Interviewer: The surface this binder covers is a mostly helical patch of a CatB-related O-acetyltransferase from Negativicutes, where nonpolar side chains lie among charged ones.

The target sequence is: MNLQEKYEVSTKDVLLASAIHTIKGSRTCPDFIYKYSLKKYGHKDNLARYYTEKYSNIPVGKYTWGYRYVRDDIIKSIGSYCSIAIDQLVVPNGHRIDYVSTWNSEIDYPDMKPYVHSTIIGNDVWIGARSIILDNVTIGDGAVIGSGSIITKDVPPYAVVVGANKIIKYRFPDEIIQKLLLMKWWEWDDDKIRESYHLFHDPIKFVDTYSGDMKNGY

The starting minibinder, 65 residues long, is: SDGGLTMEEVRADFDELFGEVKKQYAIAKRRAKTNAKLVGLVAFLSAAVAVMEDVKEDFFGEIDQ

The two are predicted to dock like this:
Amino acid sequence: MNLQEKYEVSTKDVLLASAIHTIKGSRTCPDFIYKYSLKKYGHKDNLARYYTEKYSNIPVGKYTWGYRYVRDDIIKSIGSYCSIAIDQLVVPNGHRIDYVSTWNSEIDYPDMKPYVHSTIIGNDVWIGARSIILDNVTIGDGAVIGSGSIITKDVPPYAVVVGANKIIKYRFPDEIIQKLLLMKWWEWDDDKIRESYHLFHDPIKFVDTYSGDMKNGY
Amino acid sequence: SDGGLTMEEVRADFDELFGEVKKQYAIAKRRAKTNAKLVGLVAFLSAAVAVMEDVKEDFFGEIDQ
């Protein structure tokens, strides 16, 4: 499936994106394209997400906002329904601390993981403003990253993290988390998700209502 | 949300980009008189100008008084 089909953008808008990129050279989606995309495609934001994958190689899931605030060379992918606040700093971890020197200008670092496109942001992730996020980490589905946090290692699904990767709680009891991860509601078609909004305030009822849909013969 | 991006800022960004597209189109047209490899670029930029004129009217025309 080509990117135009994947993001469901018009041929006119593909040309628009190509023209703007040819002139500006920016890997990040320009403000005009973003605002135009919101007006034409709503919060699904098809064109600006298309632009982002096309020119920065970062797939962005539907209804995510704030993906424009993360560094494009380190991020591998961003899921759907994320909320990413401003002033994110995504940085590589490019030095050994177990060698005699941390200096690397003339020293090969064997066994160092590549940082390019190495960090994954899952679905339904909330990242507060001014977070620092290292390379080679996965922020699990449903995680919450408090403003000003420093993420140095993987964040489990539905974990609430503050400070230096400190998990202070999980959003839900483990049973609910496991059911949400199996349901993957962010992958449902848009109409089903919209019909379920009235249950979003009640995770237990949401899971109970839609868990039956996973059972054959009921 | 991206927190308060104004339509003045969006218009300024669009005007800068469209102005540069029109400039590159004029340059490409002039140079294509002596370089046949630029015919494809002229066609692309011509289409880009047409699209951006349409976007200007549809997107900003509804906002202007």
């Amino acid at each position: 499936m080509n990117l135009q089909e994947k993001y469901e953008v018009s041929t006119k808008d593909v040309l628009l994106a190509s023209a703007i990129h040819t002139i500006k050279g920016s890997r990040t989606c320009p403000d005009f394209i973003y605002k135009y995309s919101l007006k034409k495609y709503g919060h699904k934001d098809n064109l600006a997400r298309y632009y982002t994958e096309k020119y920065s190689n970062i797939p962005v899931g539907k209804y995510t906002w704030g993906y424009r605030y993360v560094r494009d060379d380190i991020i591998k992918s961003i899921g759907s329904y994320c909320s990413i606040a401003i002033d994110q700093l995504v940085v590589p971890n490019g030095h050994r601390i177990d060698y005699v020197s941390t200096w690397n200008s003339e020293i090969d670092y064997p066994d160092m993981k590549p940082y390019v496109h190495s960090t994954i942001i899952g679905n339904d992730v909330w990242i507060g403003a001014r977070s620092i996020i290292l390379d080679n980490v996965t922020i699990g589905d449903g995680a919450v990253i408090g403003s000003g946090s420093i993420i140095t290692k993987d964040v489990p699904p539905y974990a609430v993290v503050v400070g230096a990767n400190k998990i202070i709680k999980y959003r839900f009891p483990d049973e609910i988390i496991q059911k949400l991860l199996l349901m993957k509601w962010w992958e449902w078609d848009d109409d089903k998700i919209r019909e379920s909004y009235h249950l979003f305030h009640d995770p237990i009822k949401f899971v109970d209502t839609y868990s039956g849909d996973m059972k054959n013969g009921y | 949300s991206d927190g308060g991006l104004t339509m003045e800022e969006v218009r300024a960004d669009f005007d800068e980009l469209f102005g540069e597209v029109k400039k590159q189109y004029a340059i490409a047209k002039r140079r294509a008189k002596t370089n046949a490899k630029l015919v494809g670029l002229v066609a692309f930029l011509s289409a880009a100008v047409a699209v951006m004129e349409d976007v200007k009217e549809d997107f900003f025309g509804e906002i202007d008084q």

What are the comparisons based on?

Designer: Every structure and effect is computed rather than measured, with each outcome resting on how a prediction model rates the interface. Each variant is compared with the incumbent, the best design up to that point.

Interviewer: Would E62→D, in the binder's second helix, hurt how it sticks to the target?

Designer: No, the prediction shows no real effect. Aspartate keeps the negative charge on a shorter side chain. Neither version is placed on the target with confidence, so there are no contacts to interpret. The starting design stays the incumbent.

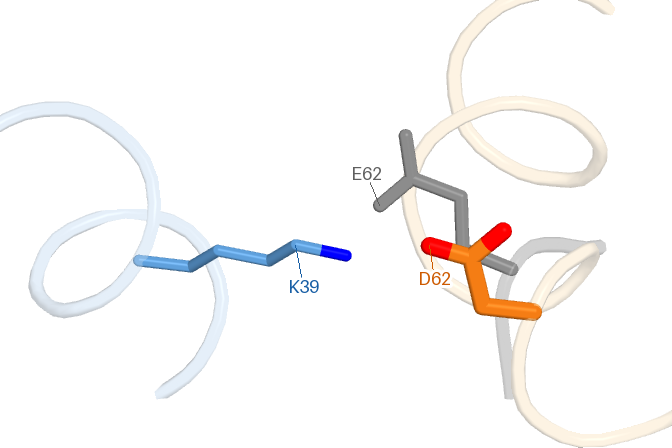
Binder substitution E62→D is shown with target K39, with the old side chain in gray, the new one in orange and the target in blue. In every panel, a dashed line is a polar contact in that particular model; the description keeps to bonds found in a majority of the models.

Interviewer: What would you expect from F44→L, also in the second helix?

Designer: Expect weaker binding. Leucine is still nonpolar but lacks the broad aromatic face, so it may cover less of the target. That is only an inference, because the docking is uncertain for both designs. F44 stays.

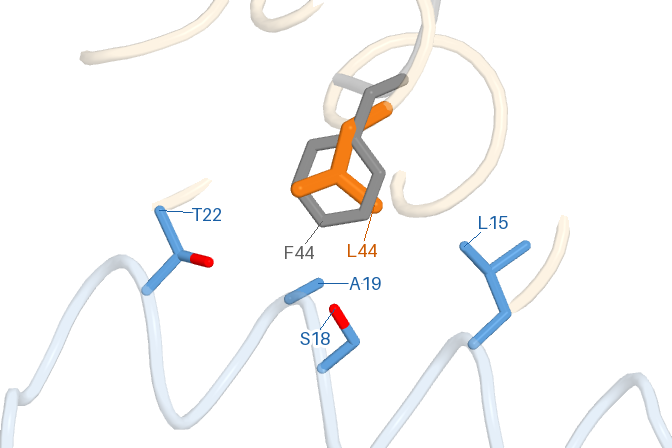
Binder substitution F44→L is shown with target L15, S18, A19 and T22.

Interviewer: Could F59→L, toward the end of that helix, weaken the interaction?

Designer: Unlikely; it is predicted to strengthen it greatly. With phenylalanine the model finds no reliable arrangement for the complex, whereas L59 settles against target F32, K35 and Y36. A smaller, branched side chain probably fits better among those two rings and the lysine's hydrocarbon stem. This variant becomes the incumbent.

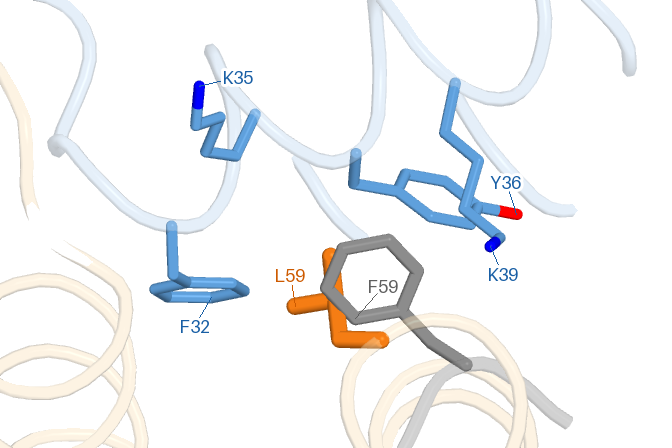
Binder substitution F59→L is shown with target F32, K35, Y36 and K39.

Interviewer: I'm thinking about V51→M, midway along the second helix. Is it worth it?

Designer: Probably not; binding is predicted to fall sharply. V51 rests against target K12, L15 and L16, and methionine keeps only the two leucines. Other binder residues lose contacts too: F44 with target S18, A47 with L15, and M52 with L16. The longer side chain may prop the helix away from the surface. V51 stays.

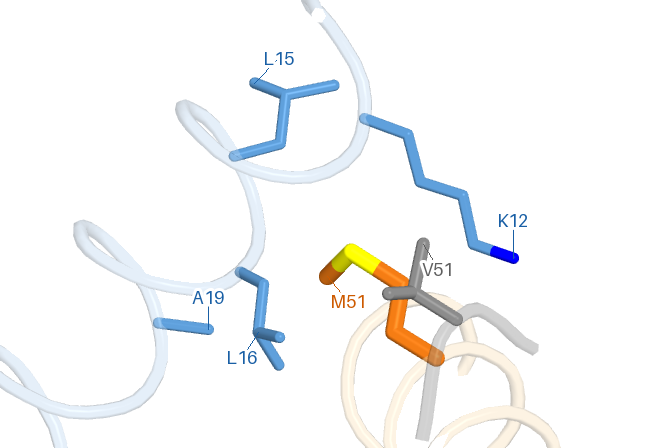
Binder substitution V51→M is shown with target K12, L15, L16 and A19.

Interviewer: Would F44→Y hurt the binder's hold?

Designer: No, likely no real effect on predicted binding. F44 lies against target S18 and A19. Tyrosine keeps both, reaches L15, and hydrogen bonds to the S18 side chain and the backbone of S18 and A19. However, binder A47 and V51 lose touch with target L15, so the gains and losses may cancel. The incumbent keeps F44.

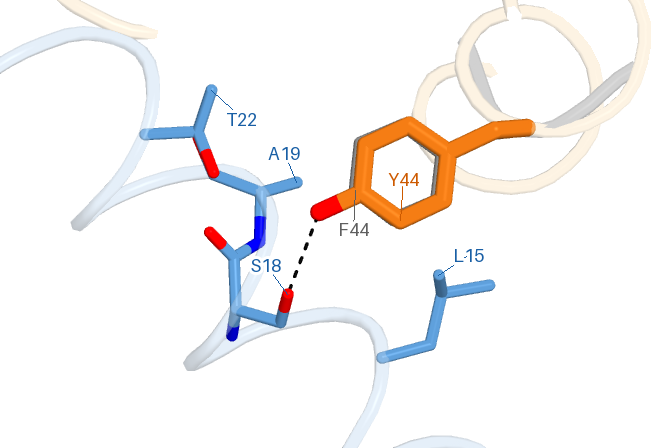
Binder substitution F44→Y is shown with target L15, S18, A19 and T22.

Interviewer: What should happen if D13→R is applied to the binder's first helix?

Designer: Expect much weaker binding. Binder D13 hydrogen bonds to the backbone of target D31 and F32, although it sits against the like charge of D31. Arginine might seem a better partner for that charge, yet with it the binder can no longer be placed reliably. The short carboxylate probably accepts backbone hydrogen bonds that a long donor cannot replace. D13 stays.

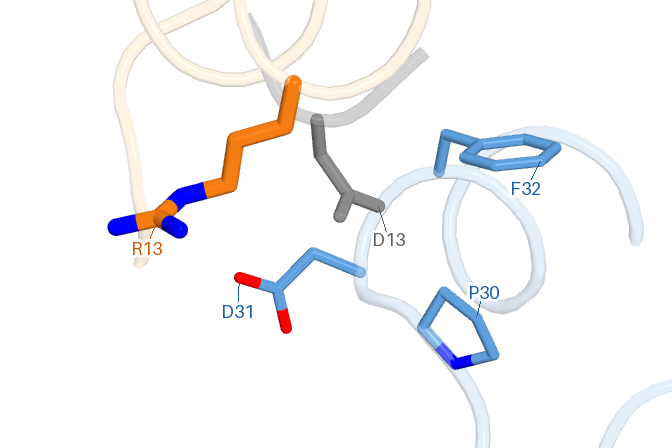
Binder substitution D13→R is shown with target P30, D31 and F32.

Interviewer: Could L41→F, early in the second helix, weaken the interaction?

Designer: Unlikely; the model has it strengthening binding. L41 has no consistent contact with the target, while F41 just grazes T22. Binder F44, a helical turn away, now meets T22 as well. The new ring's own contact is too light to explain much, so it may help by positioning its neighbor. This variant is the new incumbent, carrying F41 and L59.

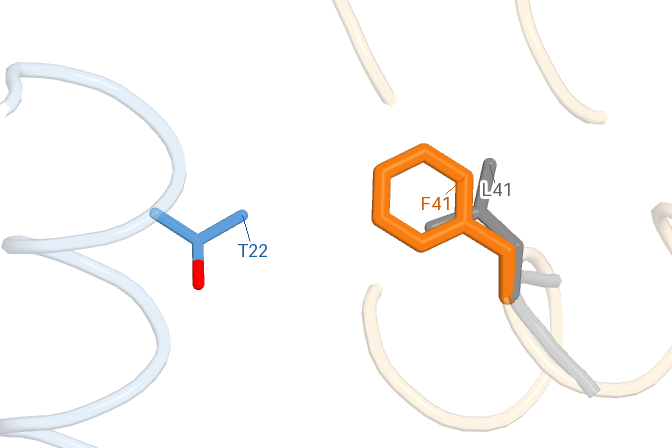
Binder substitution L41→F is shown with target T22.

Interviewer: How about L5→H, in the binder's opening loop? Is that worth making?

Designer: Probably not; a large drop in binding is predicted. L5 leans on target D31, and histidine keeps that contact and adds a hydrogen bond. Binder D2 also gains a salt bridge to target R68, while binder L17 and V55 reach target I23 and L16, respectively. But binder D13 loses its contacts with D31, including the backbone hydrogen bond, which may outweigh all those additions. L5 stays.

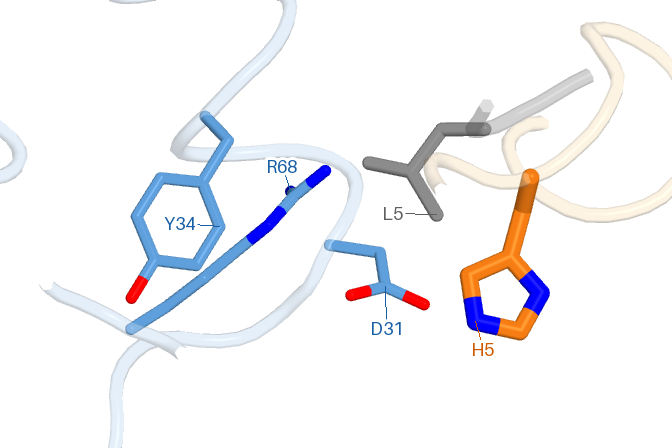
Binder substitution L5→H is shown with target D31, Y34 and R68.

Interviewer: Would M7→E, near the start of the first helix, hurt binding?

Designer: No, it is predicted to make little difference. M7 lies against target K35. Glutamate could in principle pair with that lysine, but it makes no lasting contact with the target. The methionine contact therefore seems dispensable, though with nothing gained the incumbent is unchanged.

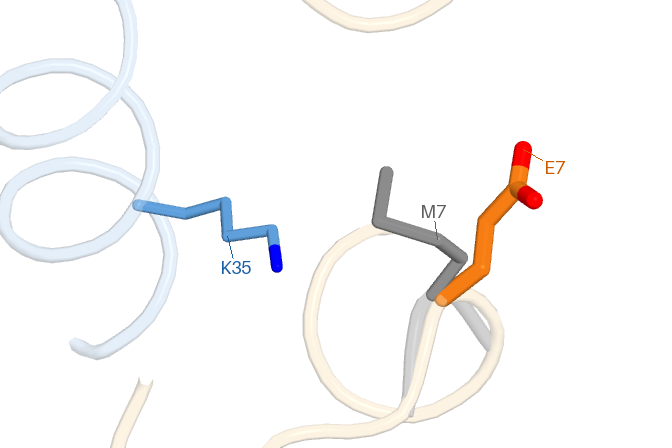
Binder substitution M7→E is shown with target K35.

Interviewer: What would you expect from E16→D, further along the first helix?

Designer: Expect roughly unchanged binding. E16 forms a salt bridge with target K24, which the shorter aspartate only brushes. Salt bridges often contribute little when water competes for both charges, and that may be the case here. E16 stays.

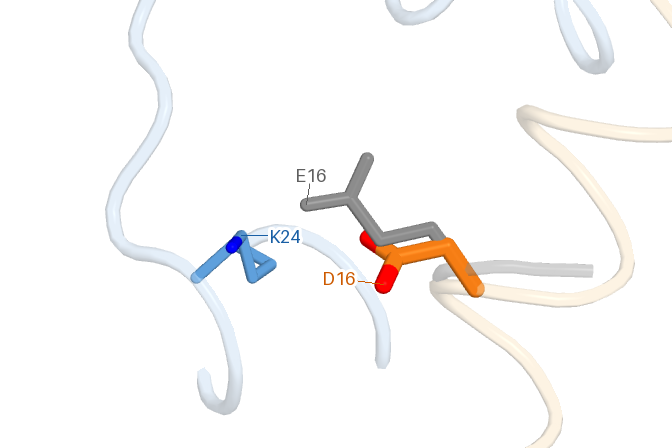
Binder substitution E16→D is shown with target K24.

Interviewer: Could L59→F, restoring the starting residue now that F41 is present, weaken the interaction?

Designer: Yes, it is predicted to weaken it greatly. Phenylalanine keeps leucine's contacts with target F32, K35 and Y36 and adds K39. Binder D2 gains packing against target K35, and binder D13 and F60 against F32. Yet binder L17 comes away from target P30 and F32, and M52 from F32. The larger ring appears to disturb how both helices fit around F32. L59 stays.

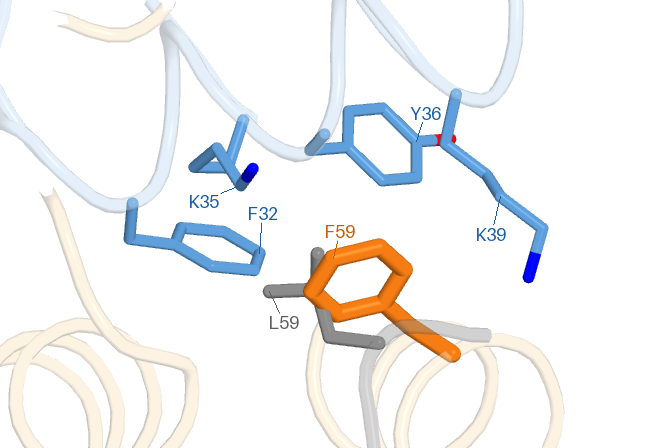
Binder substitution L59→F is shown with target F32, K35, Y36 and K39.

Interviewer: I'm considering L17→H, in the first helix. Is it worth it?

Designer: Probably, yes. A gain in binding is predicted. Histidine touches the same target residues as leucine, I20, K24, P30 and F32, so the contacts don't explain the gain. Possibly a flat, partly polar ring suits a spot where nonpolar groups border a lysine. H17 joins F41 and L59 in the incumbent.

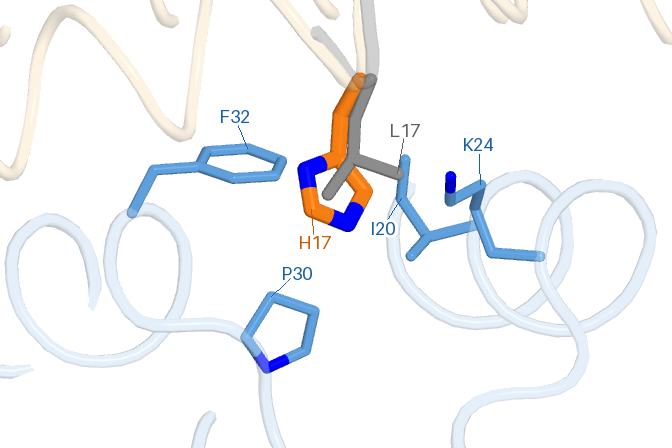
Binder substitution L17→H is shown with target I20, K24, P30 and F32.

Interviewer: With H17 next door, would E16→D hurt how the binder sticks?

Designer: No, the computed binding is about the same. This time aspartate keeps the salt bridge that glutamate makes with target K24, and binder V21 picks up target I23. Since the substitution is neutral with or without the bridge, that pairing seems to matter little. The incumbent keeps E16.

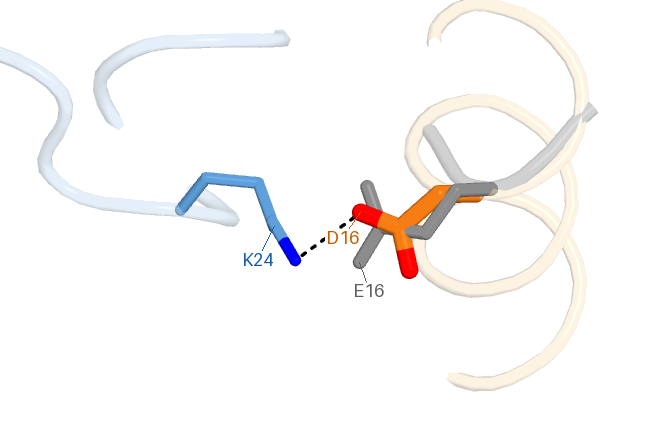
Binder substitution E16→D is shown with target K24.

Interviewer: What would you expect if A43→E were made in the second helix?

Designer: Expect much the same binding. Neither alanine nor glutamate engages the target consistently there. The position probably faces solvent, where a larger, charged side chain is easily accommodated. A43 stays.

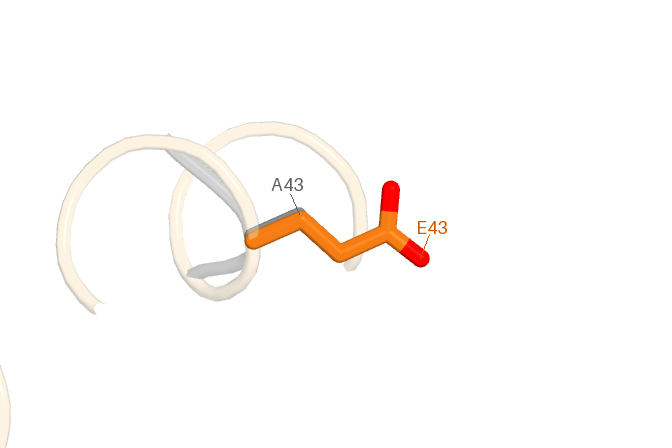
Binder substitution A43→E is shown, with no target residue near enough to draw.

Interviewer: Could V55→W, in the same helix, weaken the interaction?

Designer: Yes, the model suggests it does. V55 sits against target F32 and Y36. Tryptophan keeps those, reaches target L16, I33 and L47, and hydrogen bonds to Y36 and the target's own D13. Meanwhile binder L59 loses target F32, V51 loses L15, and S1 loses its backbone hydrogen bond to Y34. Making room for the bulky ring seems to cost more than it returns. V55 stays.

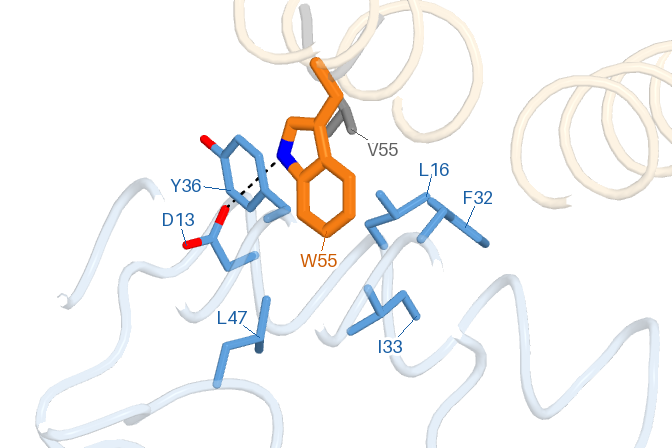
Binder substitution V55→W is shown with target D13, L16, F32, I33, Y36 and L47.

Interviewer: Is M52→V, in the middle of the second helix, worth making?

Designer: Probably not; predicted binding falls steeply. M52 spans target L16, I20 and F32, while valine only skims L16. Binder V21 gains a contact with target I23, and V55 with L16, but these apparently don't compensate. Valine is probably too short to fill the nonpolar space that methionine reaches. M52 stays.

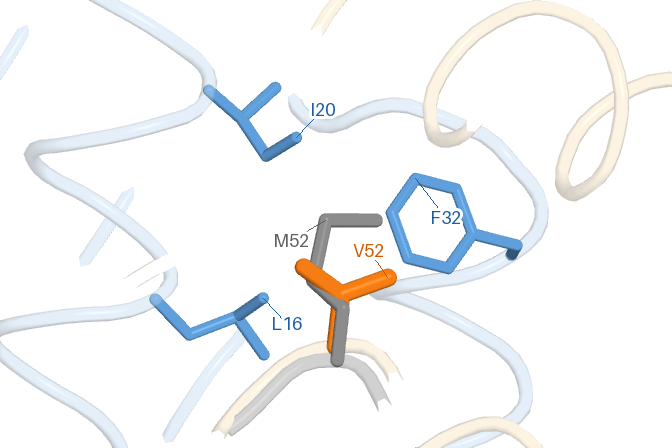
Binder substitution M52→V is shown with target L16, I20 and F32.

Interviewer: Which design ranks best overall?

Designer: The one carrying L17→H, L41→F and F59→L. Its predicted binding is far better than the starting design's, and its interface is modelled with confidence.

Its sequence is: SDGGLTMEEVRADFDEHFGEVKKQYAIAKRRAKTNAKLVGFVAFLSAAVAVMEDVKEDLFGEIDQ

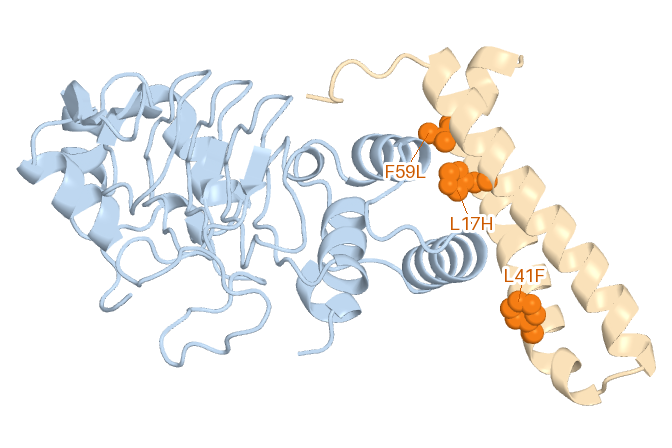
The whole final complex is shown with the target in pale blue, the binder in pale orange and the side chains that differ from the start as orange spheres.

Interviewer: So what does this target want from a binder?

Designer: The predictions favor two helices fitted closely around target F32 and along the nonpolar stretch from L15 to I23. On the binder's second helix, that means leucine rather than phenylalanine at 59, methionine's reach at 52, and compact valines at 51 and 55. They also favor an aromatic ring at 44, either phenylalanine or tyrosine, with phenylalanine nearby at 41.

On the first helix, they favor histidine over leucine at 17, and aspartate at 13 to hydrogen bond with the target backbone, along with leucine at 5 in the preceding loop. Binder positions 7, 16 and 43 tolerate the acidic substitutions tried, as does 62, though only in a design whose placement is uncertain.

The predictions argue against extra bulk at 51, 55 or 59, a shorter side chain at 52, leucine at 44, arginine at 13 and histidine at 5. Several of those add contacts locally while costing others elsewhere, so judge each side chain by how the whole interface fits around it.